# An antibody Fv against a TerB family protein

A phenylalanine on one of the target's helices sat at the meeting point of the two antibody chains, touched by aromatic rings from both. The target was a TerB family tellurite resistance protein from Flavobacteriia, possibly a single domain of it. All structures and binding effects described here were computed, and none was measured in a laboratory.

Target sequence: MKDYKTNWTKDEFKAYLLIYCANADFDESKEEKTFIKSHTTIENFDDIQREFDEDSDFTSIQKIQWSLNNHGYTESETEVLLQDIKDLFVSDHHYTLLERNIYTVLKRLFKS

Starting Fv: VH: EVQLVESGGGVVQPGRSLRLSCAASGFSINTYNMHWVRQAPGKGPEWVAVIFPLLGSPHSADSVKGRFTISRDNSFNTLYLQMNSLGPEDTAVYYCARGGEGYSEGYYGIQLYFWGQGTLVTVSS VL: QSVLTQPPSVSGAPGQRVTISCTGSSSIDEDSFIVHWYQQLPGRAPKLLIFDSDERPSGVPDRFSGSKSGTSASLAITGLQTEDEAYYYCQSYDDSTEEFVFGGGTKVTVL

Binder residues are marked HC or LC for heavy or light chain, and residues without a prefix belong to the target. Numbering is sequential along each chain and follows no antibody scheme.

That phenylalanine was F58. Beside it, CDR-H2 reached D57 and a largely hydrophobic patch around Y20, A24 and I102. CDR-H1 met N101 and R108, CDR-H3 lay along Q62 and Q65, and the light chain touched the N-terminus. Each trial changed the working design, the best one found up to that point.

## The helical face and the N-terminus

The first trial made HC P53→L + HC I110→T + LC D95→R. The proline had only grazed V105, the aspartate had only grazed Y4, and the isoleucine had no lasting contact. Carrying these changes, the binder was predicted to bind far better than the start, and it became the working design.

The pose shifted. HC L53 packed on I61 and LC R95 on M1, while HC T110 made no steady contact. HC T31 gained packing on N101, HC L55 reached F52, and HC S57 formed a backbone hydrogen bond to D57. Replacing proline may have let CDR-H2 settle more closely, and arginine may suit an N-terminus that includes D3, but no change could be credited alone.

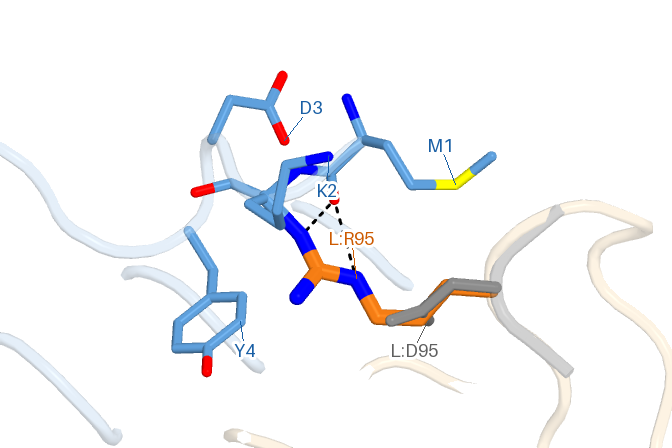
LC D95→R beside M1, K2, D3 and Y4, with the old binder laid onto the new pose, the old side chain gray, the new one orange and target residues blue. Each close-up shows one of several predicted models, with close polar atoms joined by dashes; some don't hold up in repeat predictions, and the text doesn't count them.

Next came HC T31→W + HC G106→Q + HC Y108→H. The threonine had packed on N101 and V105 and hydrogen-bonded to R108, and the glycine had brushed Y4 and Q62. The tyrosine had packed on Q65 and L109, with a backbone hydrogen bond to Q62. The variant was predicted to lower affinity and was dropped.

In a shifted pose, HC W31 only packed on R108, HC Q106 had no steady partner, and HC H108 kept just the backbone bond. CDR-H2 lost contacts with I102, N23 and F52, and new packing elsewhere apparently did not compensate.

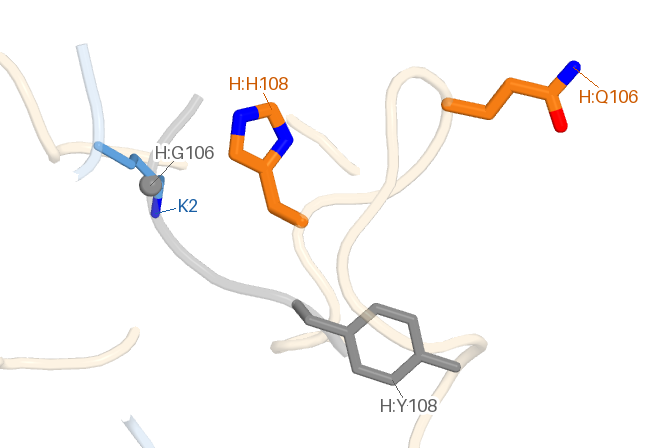
HC Y108→H and HC G106→Q with K2 drawn, the old binder laid onto the new pose.

## CDR-H2 and accompanying positions

HC L55→F replaced a leucine nestled among Y20, N23, A24, F52 and D57. The computed effect on binding was strongly negative. The phenylalanine kept most of those neighbours and made a backbone hydrogen bond to D57, but lost F52. So modest a difference in contacts hardly explained the size of the drop. A flat, rigid ring may fit this recess less well than a branched side chain.

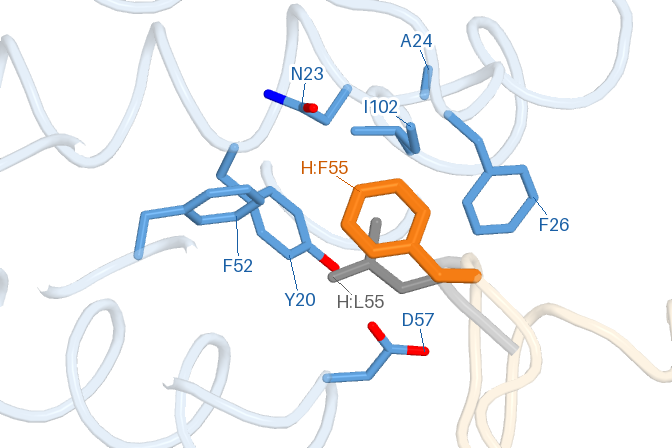
HC L55→F among Y20, N23, A24, F26, F52, D57 and I102.

The fourth trial combined HC L53→K + LC S53→N + LC R95→D. The leucine had packed on I61 and the arginine on M1, while the serine had no regular contact. Against the working design, predicted binding was far worse. No reliable pose emerged, so there were no new contacts to read. A charge beside hydrophobic I61 could be costly, as could restoring the aspartate near D3, but the trial did not separate them.

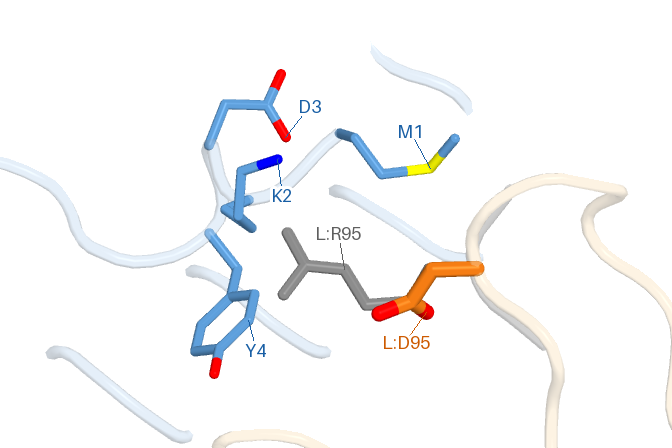
LC R95→D near M1, K2, D3 and Y4, with the variant laid onto the earlier design's pose.

HC L55→H put a different ring in place of the leucine that touched Y20, A24 and F52. It was predicted to destabilize the complex severely, and the binder could not be placed with confidence. Histidine is flat like phenylalanine and also polar. Together, the two results suggested that this spot prefers leucine's aliphatic shape.

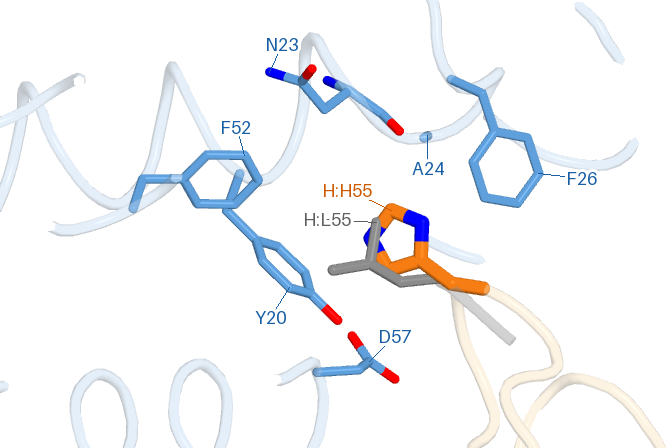
HC L55→H with Y20, N23, A24, F26, F52 and D57.

In HC S57→L + HC Y103→D + LC S96→A, the heavy-chain serine had hydrogen-bonded to D57 through both backbone and side chain. The tyrosine had rested on Q65 and N69, and the light-chain serine had no steady contact. With these changes, the binder was expected to bind far worse, and its pose was uncertain. Leucine cannot offer a hydroxyl to a carboxylate, and aspartate lacks tyrosine's packing surface, so either loss might have contributed.

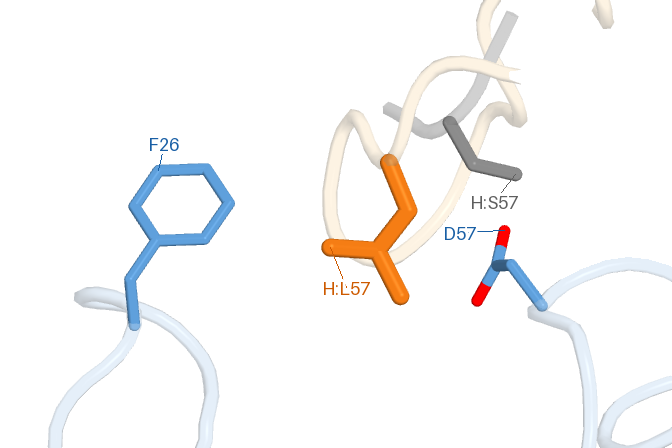
HC S57→L next to F26 and D57.

## Around D57, F58 and the rim

HC Y107→E exchanged a CDR-H3 tyrosine that packed on Y4, F58 and Q62. The change was predicted to enhance affinity and was carried into the working design. The glutamate still touched Y4 and F58, but no longer Q62. HC L53 gained V105, while HC Y103 lost Q65. No new salt bridge appeared, and the contacts gave no clear reason for the gain.

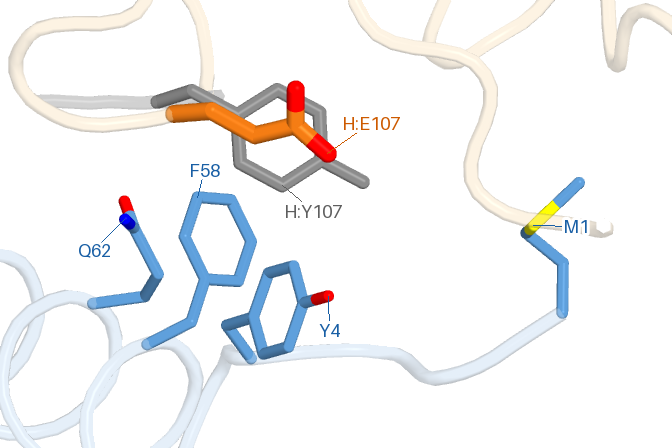
HC Y107→E with M1, Y4, F58 and Q62.

LC S53→N, previously part of a combination, was then tried alone, at a CDR-L2 serine without a steady target contact. Its predicted effect on binding was neutral, and it was not kept. The asparagine also stayed clear of the target. This suggested that the fourth trial's loss came from HC L53→K, LC R95→D or both.

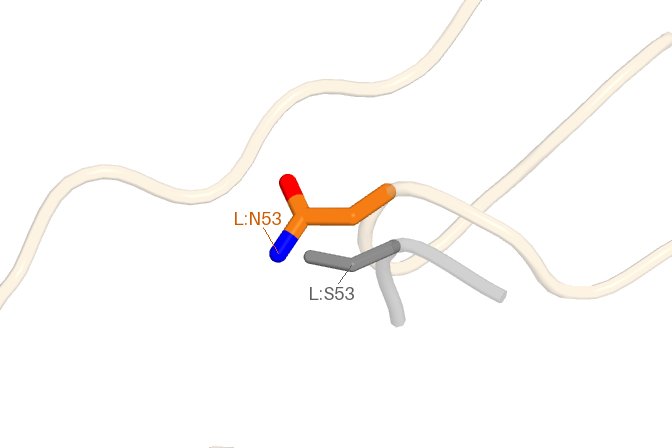
LC S53→N, with no target residue close enough to draw.

HC S57→F changed only the serine that hydrogen-bonded to and packed on D57. Modelled binding fell far below that of the working design, and no dependable pose was found. Like leucine earlier, phenylalanine added hydrophobic bulk and removed the hydroxyl. The position probably needs a small polar partner for the aspartate.

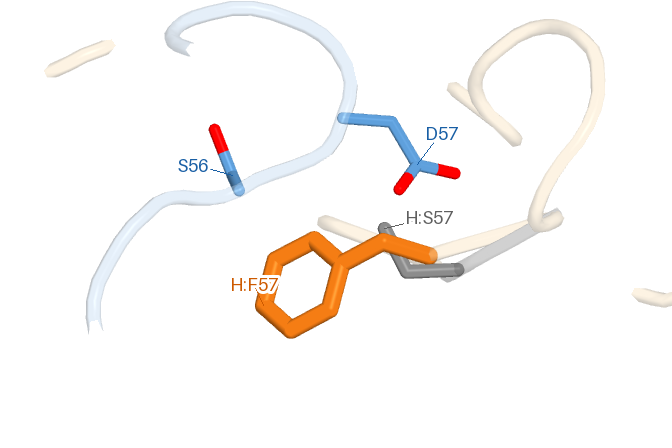
HC S57→F beside S56 and D57.

HC Q111→E added a negative charge at a CDR-H3 position with no lasting target contact. It was predicted to leave the complex about as stable as before, so the working design stood. The glutamate found no partner either. HC Y103 regained Q65, while HC S28 lost a hydrogen bond to N101 and HC E107 lost F58, with little apparent net effect.

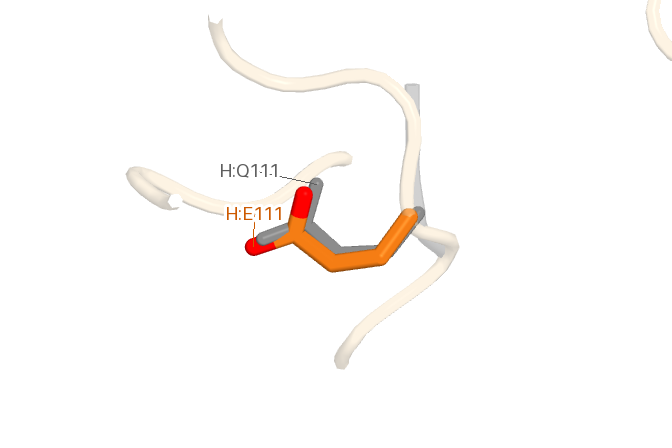
HC Q111→E, with no target residue near enough to show.

## The binder's tyrosines

The next trial joined HC Y32→W + HC L53→N + HC Y108→M. HC Y32 had packed on and hydrogen-bonded to R108, and HC L53 had touched I61 and V105. HC Y108 had lain against I61, Q65 and L109, with its backbone bonded to Q62. Carrying all three, the binder was predicted to bind far worse, with no trustworthy pose. Each change disturbed an existing contact, so the blame could not be assigned, though this was again a loss involving a polar residue at HC 53.

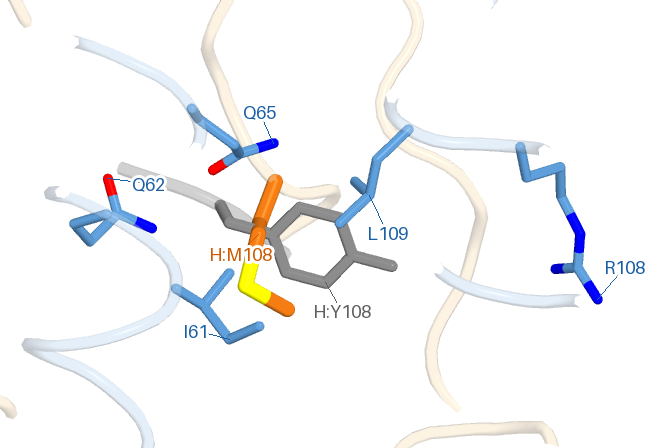
HC Y108→M with I61, Q62, Q65, R108 and L109.

LC Y93→E replaced a ring that packed on F58. The prediction marked this variant as sharply affinity-lowering, and its pose could not be settled. Glutamate presumably gave up the aromatic packing and brought a charge against a hydrophobic surface. HC 107 had accepted the same substitution, so two positions touching F58 had quite different needs.

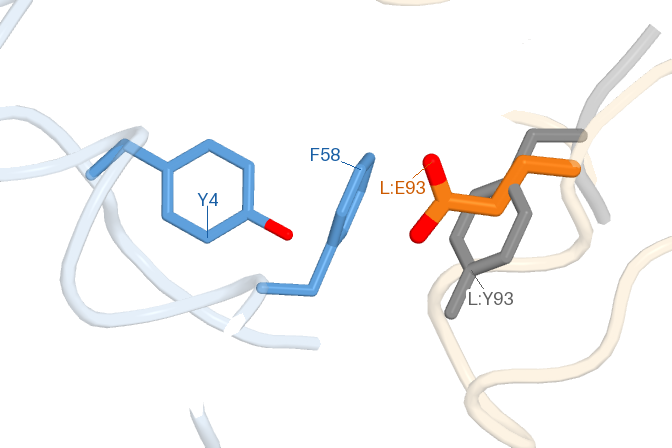
LC Y93→E near Y4 and F58.

HC Y108→N isolated the tyrosine that spanned I61, Q65 and L109. The modelled effect on binding was negative. Asparagine kept the backbone bond to Q62, packed on Q65 and even hydrogen-bonded to it, but no longer reached I61 or L109. HC T31 also lost a hydrogen bond to R108. The broad ring seemed worth more than an added polar contact, consistent with the combinations that had put histidine or methionine here.

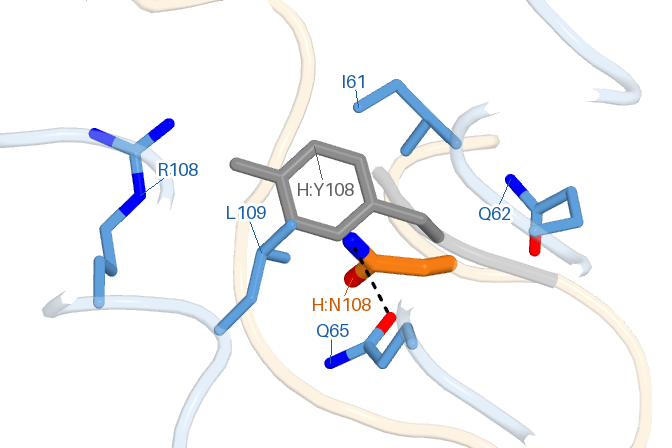
HC Y108→N among I61, Q62, Q65, R108 and L109.

## CDR-H1, CDR-H2 and the chain junction

HC G56→A added a methyl group to a glycine whose backbone hydrogen-bonded to D57. Predicted binding was far weaker than the working design's, and no convincing pose was obtained. Glycine permits backbone angles that alanine disfavors, so the turn may depend on it, or there may be no room for a side chain.

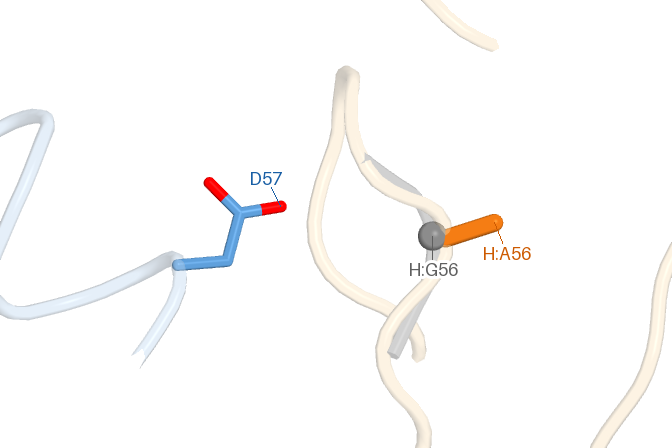
HC G56→A beside D57.

HC T31→R replaced the threonine that packed on N101 and V105 and hydrogen-bonded to R108. It was computed to destabilize the complex greatly, leaving the binder's placement unresolved. Repulsion from R108 was a plausible cause. Size may also have mattered, since uncharged tryptophan had lost the threonine's hydrogen bonds in the second trial.

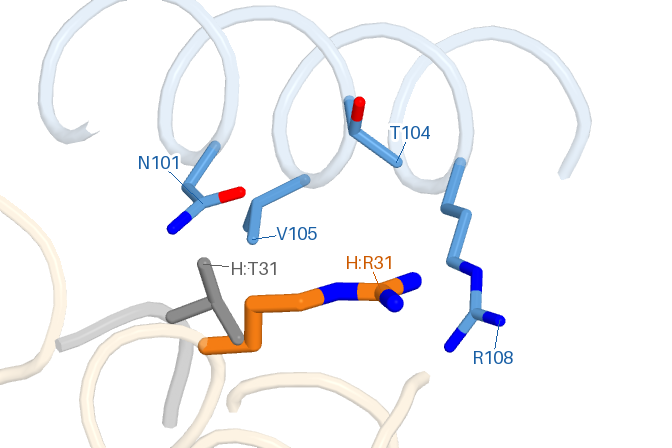
HC T31→R with N101, T104, V105 and R108.

Another trial brought together HC F52→W + HC Q111→E + LC Y93→F. The phenylalanine had packed on D57 and F58, the tyrosine on F58, and the glutamine had no steady contact. With these changes, the binder was predicted to bind better, and it became the working design.

Both new rings kept their predecessors' partners, and HC E111 remained out of contact. LC E98 gained a hydrogen bond to S56 and packing on F58, and HC Y103 regained Q65. Meanwhile, HC E107 left Y4 and F58, and HC Y108 left I61. Since HC Q111→E had been neutral alone, a better aromatic fit around F58 was the likelier explanation, though neither ring change was isolated.

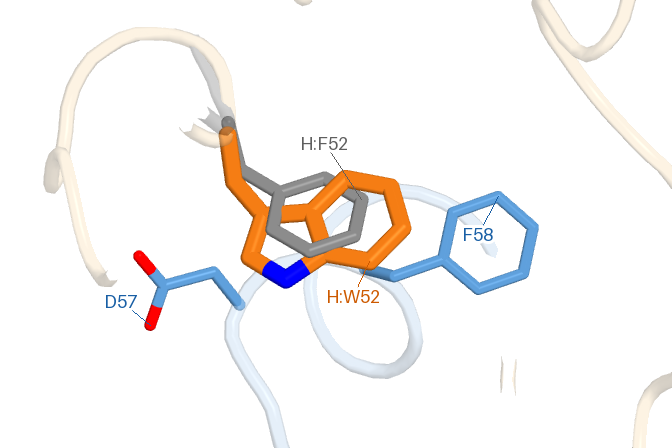
HC F52→W against D57 and F58.

## What this target wants

That last design was the best overall, with a confidently modelled interface and predicted binding far better than the start. It carried HC F52→W + HC P53→L + HC Y107→E + HC I110→T + HC Q111→E + LC Y93→F + LC D95→R.

Final Fv: VH: EVQLVESGGGVVQPGRSLRLSCAASGFSINTYNMHWVRQAPGKGPEWVAVIWLLLGSPHSADSVKGRFTISRDNSFNTLYLQMNSLGPEDTAVYYCARGGEGYSEGEYGTELYFWGQGTLVTVSS VL: QSVLTQPPSVSGAPGQRVTISCTGSSSIDEDSFIVHWYQQLPGRAPKLLIFDSDERPSGVPDRFSGSKSGTSASLAITGLQTEDEAYYYCQSFDRSTEEFVFGGGTKVTVL

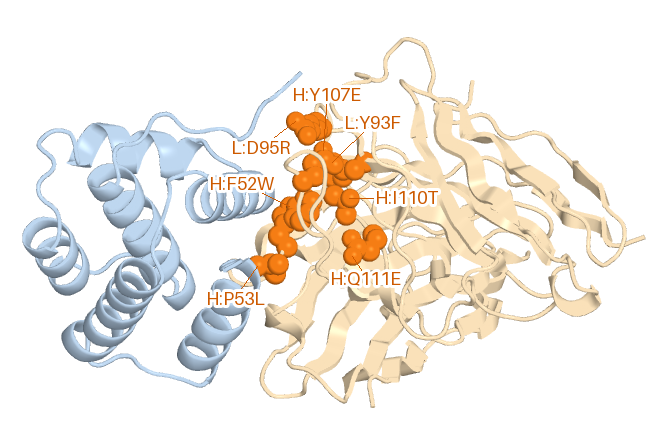
The whole final complex, with the target pale blue, the binder pale orange and side chains that differ from the start as orange spheres.

The predictions favored a closely fitted CDR-H2: leucines at HC 53, 54 and 55 against the hydrophobic surface, then glycine at HC 56 and serine at HC 57 to hydrogen-bond with D57. They favored aromatic rings at HC 52 and LC 93 around F58, and tyrosine at HC 108 across Q65 and L109. Compact HC T31 suited R108, which in the final model also met HC Y32 and formed a salt bridge with HC E101. Glutamate was preferred to tyrosine at HC 107. LC R95 engaged M1, K2 and Y4, although its contribution was never tested alone.

The predictions argued against rings at HC 55, even a methyl at HC 56, hydrophobic bulk at HC 57, large residues at HC 31, a negative charge at LC 93 and a small side chain at HC 108. Polar residues at HC 53 also looked risky, though they appeared only in combinations.